A nanobody against the small subunit of a nitrite reductase

The binder covers a patch made of two stretches of beta strand and the loops beside them, a surface that mixes exposed backbone with aromatic, aliphatic and charged side chains. The target is the small subunit of assimilatory nitrite reductase [NAD(P)H] from Planctomycetota, possibly one domain of it, and the binder is a 113-residue nanobody. The structures are models, so read every effect on binding as a prediction.

Target sequence: MSDSQANTNEPPETPANADEGDWLLAARITDDRPASDGKVKTISRQQIDAGEDFAIEVLLADRVIAVFRHAGSWYAIDGMCSHQGGPLADGVVRDGCVTCPWHGWQYDLATGIQLINRQPLQESFLIRQLADRIEIRLT

Starting nanobody: QVQLQESGGGLVQPGGSLRLSCAASGTISRNGEMGWYRQAPGKERELVASIGNPNSLIYAESVEGRFTISRDNVKNTLYLQMNSLKPEDTAMYYCRDKKSGSWGQGTQVTVSS

The two are predicted to dock like this:
Amino acid sequence: MSDSQANTNEPPETPANADEGDWLLAARITDDRPASDGKVKTISRQQIDAGEDFAIEVLLADRVIAVFRHAGSWYAIDGMCSHQGGPLADGVVRDGCVTCPWHGWQYDLATGIQLINRQPLQESFLIRQLADRIEIRLT
Amino acid sequence: QVQLQESGGGLVQPGGSLRLSCAASGTISRNGEMGWYRQAPGKERELVASIGNPNSLIYAESVEGRFTISRDNVKNTLYLQMNSLKPEDTAMYYCRDKKSGSWGQGTQVTVSS
Repeated sequence: MSDSQANTNEPPETPANADEGDWLLAARITDDRPASDGKVKTISRQQIDAGEDFAIEVLLADRVIAVFRHAGSWYAIDGMCSHQGGPLADGVVRDGCVTCPWHGWQYDLATGIQLINRQPLQESFLIRQLADRIEIRLT
Repeated sequence: QVQLQESGGGLVQPGGSLRLSCAASGTISRNGEMGWYRQAPGKERELVASIGNPNSLIYAESVEGRFTISRDNVKNTLYLQMNSLKPEDTAMYYCRDKKSGSWGQGTQVTVSS
């Protein structure tokens, strides 16, 4: 029997939800050249260590997610542009924002907020780097 | 200039828990990258966990599933919740603000069997 009712009087800054929930494998980190069969995306450890910017598109739980490495940080957002479904992982990243390659809509990578109308149109997700992989939490 | 002060270290038995705090003062970016590092005697300082912008987390393999990093941007405080502590977690723990390159003075964690 669990009597795990937590103390709910703590301030909201306690990040009880930051690491809760299901973490899904988004990509492996490898020291070798990535495998060509592409079932699970791979990321070069050398690219990470060199501080390179890049993006990949992953499919997690039937959702298309755009994953970005930009200026030393990871970002995960809904990969289908809210305007017409353009592939944000193919977009141009500058100053923490991605520009969709289809019609030029721009989104803040950290929040998914569209830069012109300031609405949170692209859901953003928790992302974590572990020793040999990148994981994303969709909820 | 950013000044960082760690607290919350101490002596605990294996399996115990500690919560480290790092109070930041001065001009600090609310979404800037911050992290916890540790250094055991005779070893190089290593990353334990970091948090950049609100959704980006990095954890070392050795602490995966046991430690949780978090940040309160209102209080300018970085936290490290350490559960299921092991003797190999014994080290001096340092807070770092990556943008400024500043380090705290460290807080000792000792897990003694």

Residues are numbered sequentially along each chain, without an antibody numbering scheme. At the start, the binder's CDR2 loop runs along a target strand: Asn55, Leu57 and Tyr59 form backbone hydrogen bonds with target Ile127 and Gln129, as neighboring strands do in a sheet. Binder Asn53 and Ser56 meet target Tyr75 and Trp74, respectively, and framework Glu64 forms a salt bridge with target Arg133. Each variant is built on the current lead and compared with it, beginning with this design.

The first variant is E33N+I58T, and its predicted affinity is far lower. In the lead, Glu33 in CDR1 only grazes target Gly72, while Ile58 in CDR2 rests against target Gln129. The swaps remove a negative charge and shrink a hydrophobic side chain. The variant has no reliably modeled binding position, so its contacts cannot tell us which loss matters.

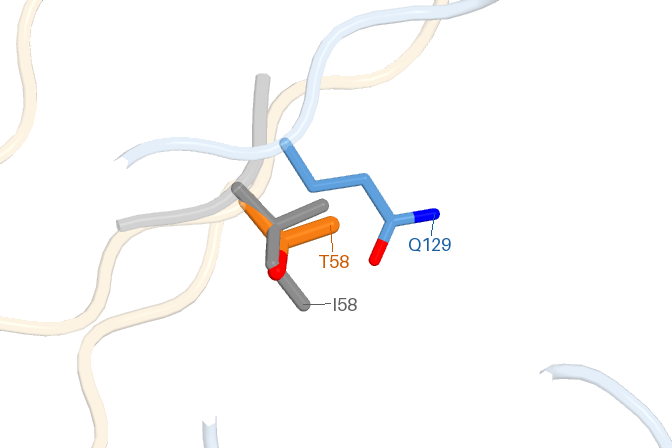
The I58T swap beside target Gln129, with the old side chain in gray, the new one in orange and target residues in blue. The close-ups each come from a single predicted structure, whose polar contacts are dashed; the text follows the consensus of the predictions, so the two can differ.

R30K leaves predicted affinity about unchanged. Neither arginine nor lysine at this CDR1 position makes a lasting contact with the target, and both are positively charged, so little effect makes sense. The starting design remains the lead.

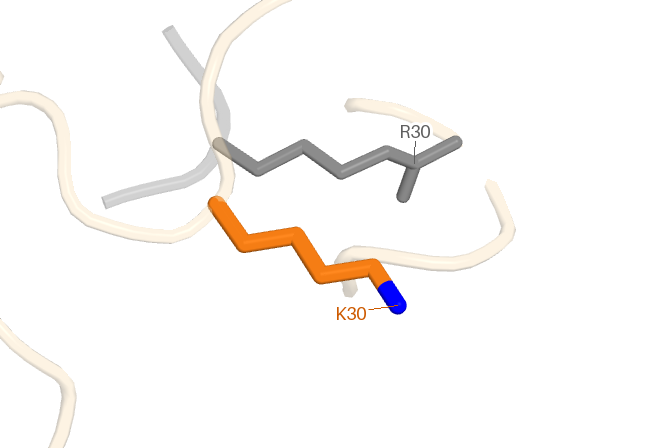
The R30K swap, with no target residue close enough to draw.

With L57M, predicted affinity is higher. Met57 keeps leucine's backbone bonds to target Ile127 and Gln129 and its contact with Arg128, and also reaches target Trp23. Methionine is longer and unbranched, and its sulfur sits well against aromatic rings, which may explain the gain. The binder moves in the process, and its Asn55 loses a hydrogen bond to the backbone of target Ala110. This variant becomes the current lead.

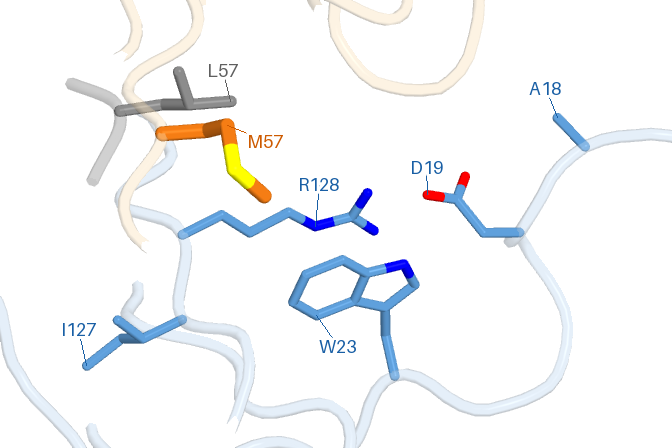
The L57M swap among target Trp23, Ile127 and Arg128, with Ala18 and Asp19 also drawn.

Predicted affinity is far lower for I58R. A compact hydrophobic side chain against target Gln129 gives way to a long, charged one, and no dependable complex emerges. Target Arg69 is nearby, so charge repulsion is one possible cause and crowding is another. The lead keeps Ile58.

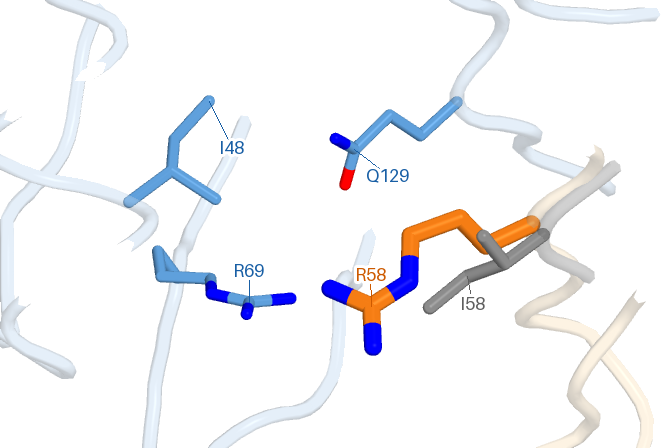
The I58R swap with target Ile48, Arg69 and Gln129.

M57L+I58T gives lower predicted affinity. The binder shifts, Leu57 keeps the strand pairing without reaching target Trp23, and Thr58 still touches target Gln129. Undoing the methionine swap could account for the drop, so the cost of threonine is unclear. This variant differs from the first only in having Glu33, yet it settles on the target, which suggests that E33N contributed to the earlier loss.

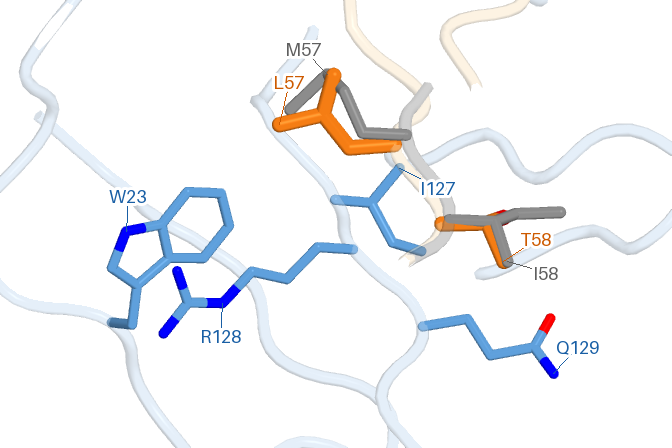
The M57L and I58T swaps with target Trp23, Ile127, Arg128 and Gln129.

For N53M+I58Q, predicted affinity is much lower. In the lead, Asn53 in CDR2 hydrogen-bonds to the backbone of target Trp74 and lies against Tyr75. A methionine side chain cannot replace that bond, and glutamine makes position 58 polar. The model cannot place this variant with confidence, and either swap could be responsible.

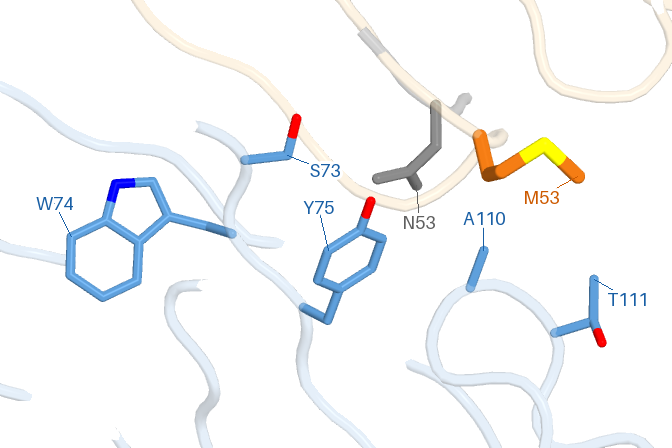
The N53M swap near target Ser73, Trp74, Tyr75, Ala110 and Thr111.

R30K+I51Q has higher predicted affinity and takes over as the current lead. Neither Lys30 nor Gln51, in CDR2, contacts the target steadily, and neither did the residues they replace. Instead the binder resettles: its Asn53 and Ser56 gain hydrogen bonds to target Ser73, and its Asn55 recovers the bond to target Ala110. Since R30K alone was neutral earlier, I51Q is the likelier cause, perhaps by changing how the loop sits, but it is never tested alone.

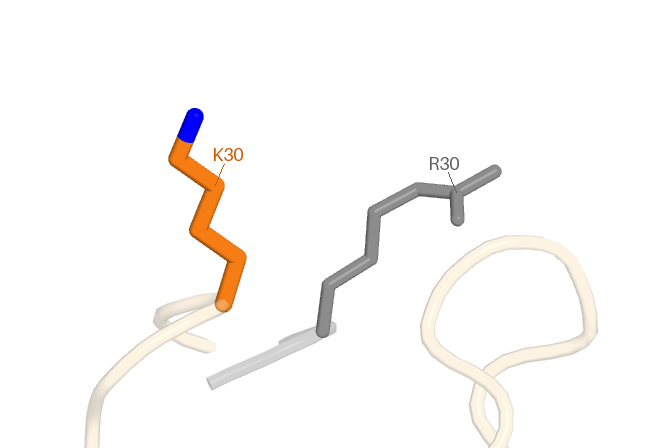
The R30K swap, with no target residue near enough to be shown.

N53T+I58Y brings a large fall in predicted affinity. The shorter Thr53 stays against target Tyr75 but lacks asparagine's hydrogen bonds to Ser73 and Trp74 and its contact with Ala110. The bulky Tyr58 still meets target Gln129. As the binder moves, its Asn55 loses the Ala110 bond, and its Ser56 loses the Ser73 bond and its packing against Trp74. The polar network seems to unravel, though the two swaps cannot be separated.

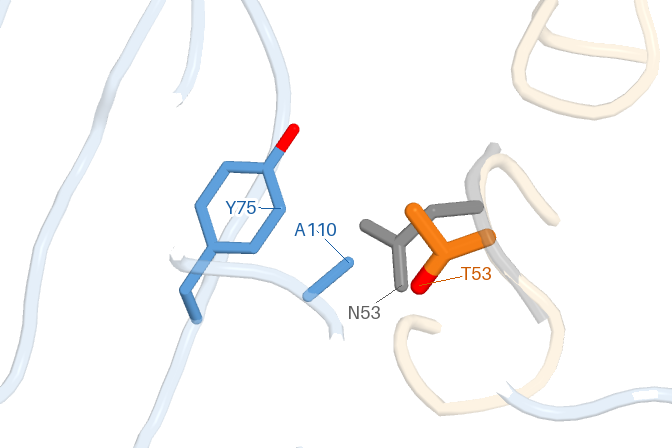
The N53T swap with target Tyr75 and Ala110, the old binder laid onto the new pose.

Next comes S56G+Y59L, whose predicted affinity is higher. Gly56 gives up serine's hydrogen bonds to target Ser73 and Trp74 and only brushes Trp74 and Ile127. Leu59, like tyrosine, pairs with the backbone of target Gln129 and leans on Leu130. The binder repositions, gaining hydrogen bonds from Glu33 to target Ser73 and from Asn55 to target Ser124, plus a salt bridge from Glu61 to target Arg133. It loses the links from Asn53 to target Ser73, Met57 to target Trp23 and Glu64 to target Ala131. Glycine's small size and backbone freedom may permit a better overall fit. Both swaps enter the current lead.

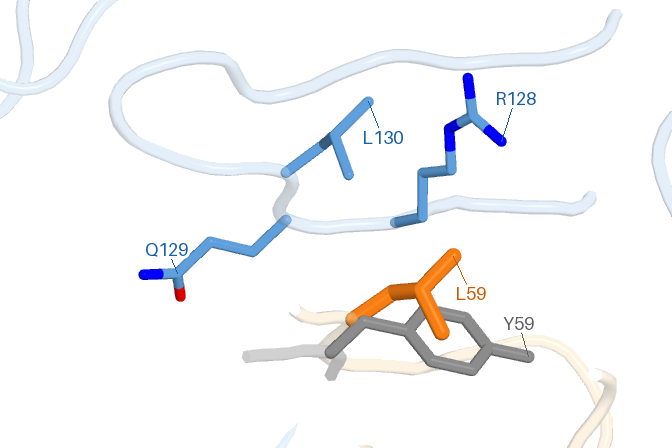
The Y59L swap beside target Arg128, Gln129 and Leu130.

Predicted affinity is lower with N55Y+G56S. In the lead, Asn55 hydrogen-bonds to target Ser124 and the Ala110 backbone while nestling against Phe125 and Leu126. Tyr55 touches Ala110 and Leu126 and keeps the backbone pairing with Ile127, but makes neither side-chain bond. Ser56 again lies against target Trp74, and the shifted binder loses its Glu33 bond to target Ser73 and its Asn53 contact with Ala110. Either swap could contribute, and the lead stands.

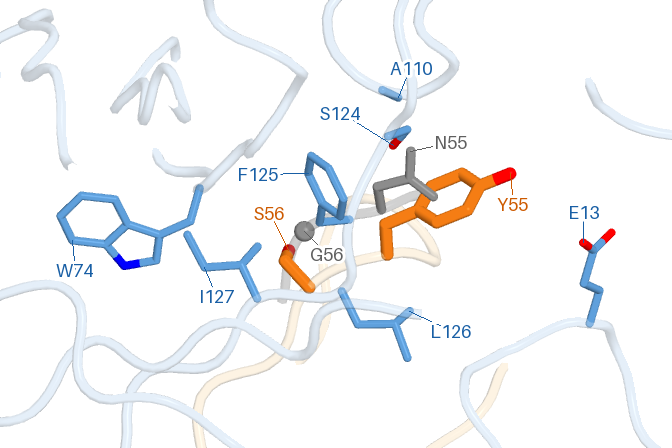
The N55Y and G56S swaps with target Trp74, Ala110 and Ser124 through Ile127.

E33Q+N55P lowers predicted affinity sharply, and its placement on the target is uncertain. Glutamine removes the charge from Glu33, the partner of target Ser73. Proline lacks both asparagine's side-chain amide and a backbone NH, so it is probably a poor fit where the binder pairs with target Ile127.

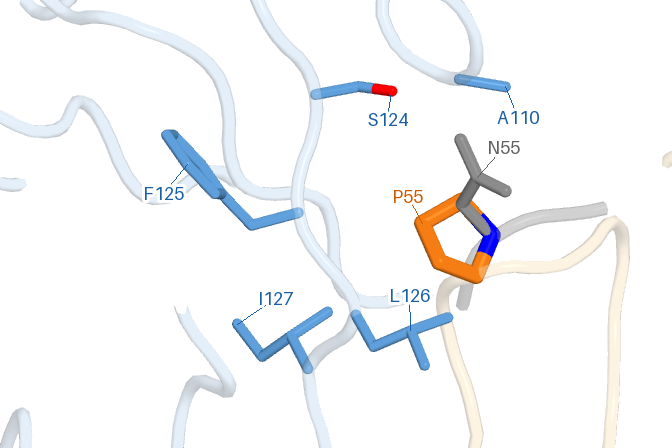
The N55P swap beside target Ala110, Ser124, Phe125, Leu126 and Ile127.

N31Y+N55S has far lower predicted affinity. In CDR1, Tyr31 merely skims target Ser73 and Ala110, as asparagine did, along with Pro11. With the binder displaced, Ser55 retains only the backbone pairing with target Ile127, losing the bonds to Ala110 and Ser124 and the contacts with Phe125 and Leu126. Serine is polar but probably too short for this site, although the tyrosine may also carry a cost.

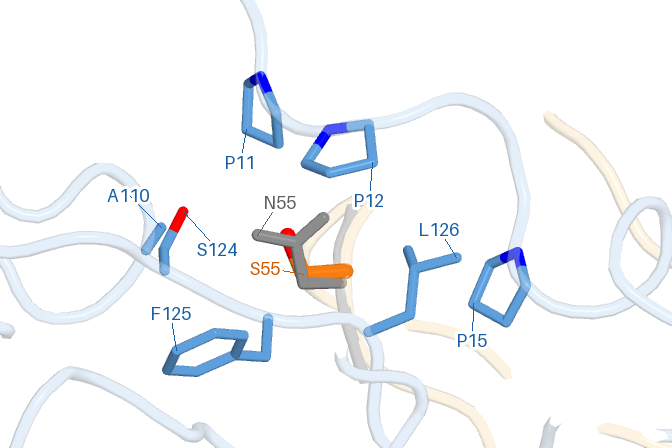
The N55S swap with target Ala110, Ser124, Phe125 and Leu126, and nearby Pro11, Pro12 and Pro15.

With L59Y, predicted affinity stays about level. Tyr59 keeps the contacts with target Gln129 and Leu130 and adds Arg128. A shift brings binder Met57 to target Trp23, Ile58 to Trp74 and Glu64 to Ala131, while parting binder Glu33 from target Ser73, Asn53 from Ala110 and Glu61 from Arg133. These trades appear to cancel, and the lead keeps Leu59. Because restoring tyrosine costs so little, the earlier gain from S56G+Y59L probably comes mainly from glycine.

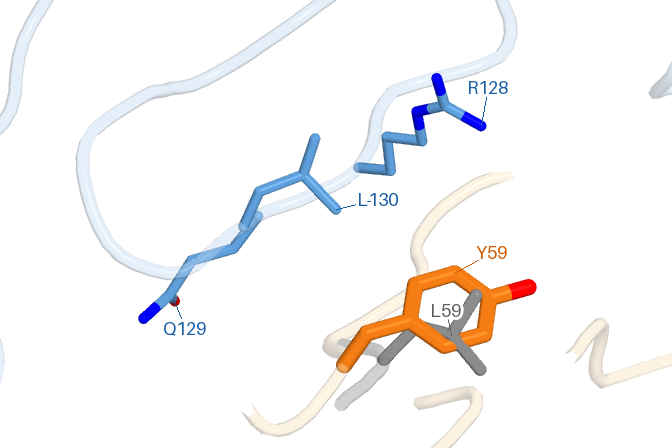
The L59Y swap beside target Arg128, Gln129 and Leu130.

Predicted affinity drops a long way for N55P+I58F. Proline again removes the hydrogen-bonding groups at position 55, and phenylalanine puts a large ring where Ile58 meets target Gln129. No trustworthy arrangement is found, so this pair cannot show whether the ring alone would be tolerated.

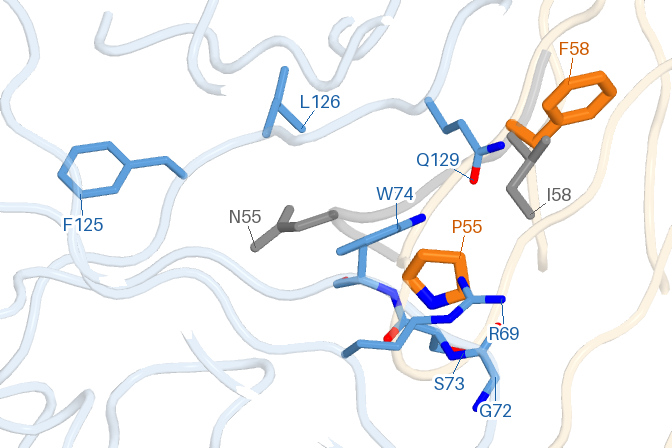
The N55P and I58F swaps with target Arg69, Trp74, Phe125, Leu126 and Gln129, the variant laid onto the earlier design's pose.

E33T+N55I yields much lower predicted affinity, with no well-defined complex. Threonine is uncharged and may be too short to reach target Ser73 as Glu33 does. Isoleucine is close to asparagine in size, but its side chain cannot hydrogen-bond to target Ala110 or Ser124. Both losses are plausible causes.

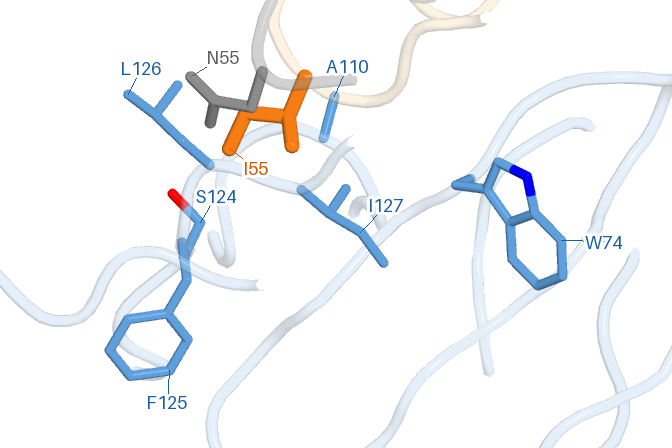
The N55I swap near target Trp74, Ala110 and Ser124 through Ile127.

For G56P+L59A, predicted affinity is far lower. Proline stiffens the backbone where Gly56 passes target Trp74 and Ile127, and alanine removes most of the side chain that Leu59 sets against target Leu130. Either could disturb the strand pairing, but the model gives no reliable structure in which to check.

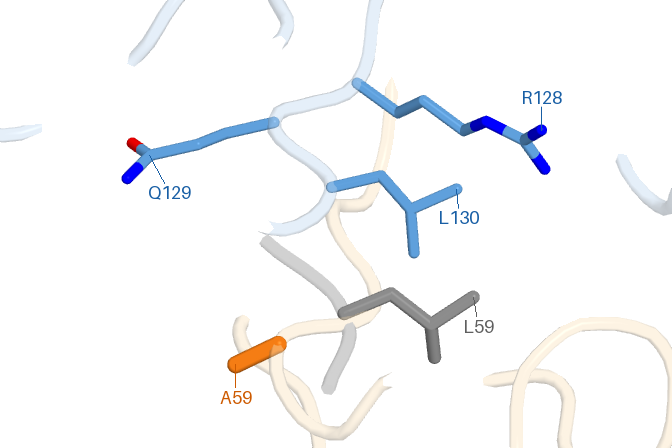
The L59A swap with target Arg128, Gln129 and Leu130, the variant laid onto the earlier design's pose.

The best design overall is the lead established by S56G+Y59L, which carries R30K+I51Q+S56G+L57M+Y59L relative to the start. Its predicted affinity is far higher than the starting design's, and its interface is modeled with confidence.

Final nanobody: QVQLQESGGGLVQPGGSLRLSCAASGTISKNGEMGWYRQAPGKERELVASQGNPNGMILAESVEGRFTISRDNVKNTLYLQMNSLKPEDTAMYYCRDKKSGSWGQGTQVTVSS

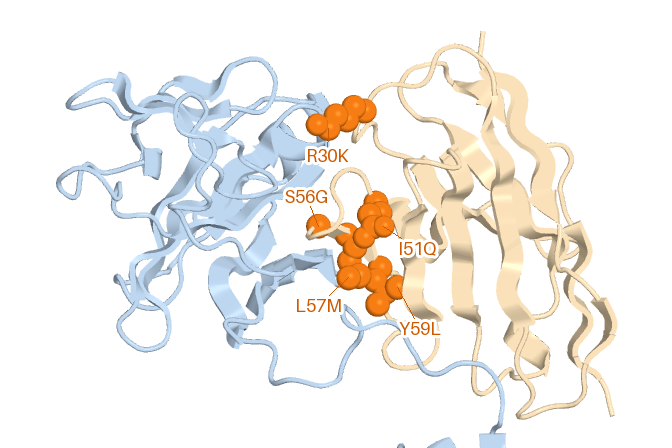
The whole final complex, with the target in pale blue, the binder in pale orange and side chains that differ from the start as orange spheres.

On this target, the predictions favor a CDR2 whose positions 55, 57 and 59 pair backbone to backbone with target Ile127 and Gln129. Around that strand, they favor asparagine at binder position 55 to bond with target Ala110 and Ser124, and at 53 to bond with the target's Trp74 backbone beside Tyr75. Glycine is preferred at 56, methionine at 57 against target Arg128, isoleucine at 58 against target Gln129, and leucine or tyrosine at 59 against target Leu130. Glutamine at 51 may help indirectly, while position 30 accepts arginine or lysine.

At the edges, the modeled interface uses glutamates: binder Glu33 bonds to target Ser73, and framework Glu61 and Glu64 form salt bridges with target Arg133 and Arg128, though those framework positions are never varied. Binder Lys98 in CDR3 lies near the like charge of target Arg69, an untested possible weakness. The predictions argue against arginine at 58, proline at 55 or 56, and replacing Glu33, Asn53, Asn55 or Ile58 generally. Of these warnings, only the one about Arg58 rests on a swap made alone in the current lead, so hold the others more loosely.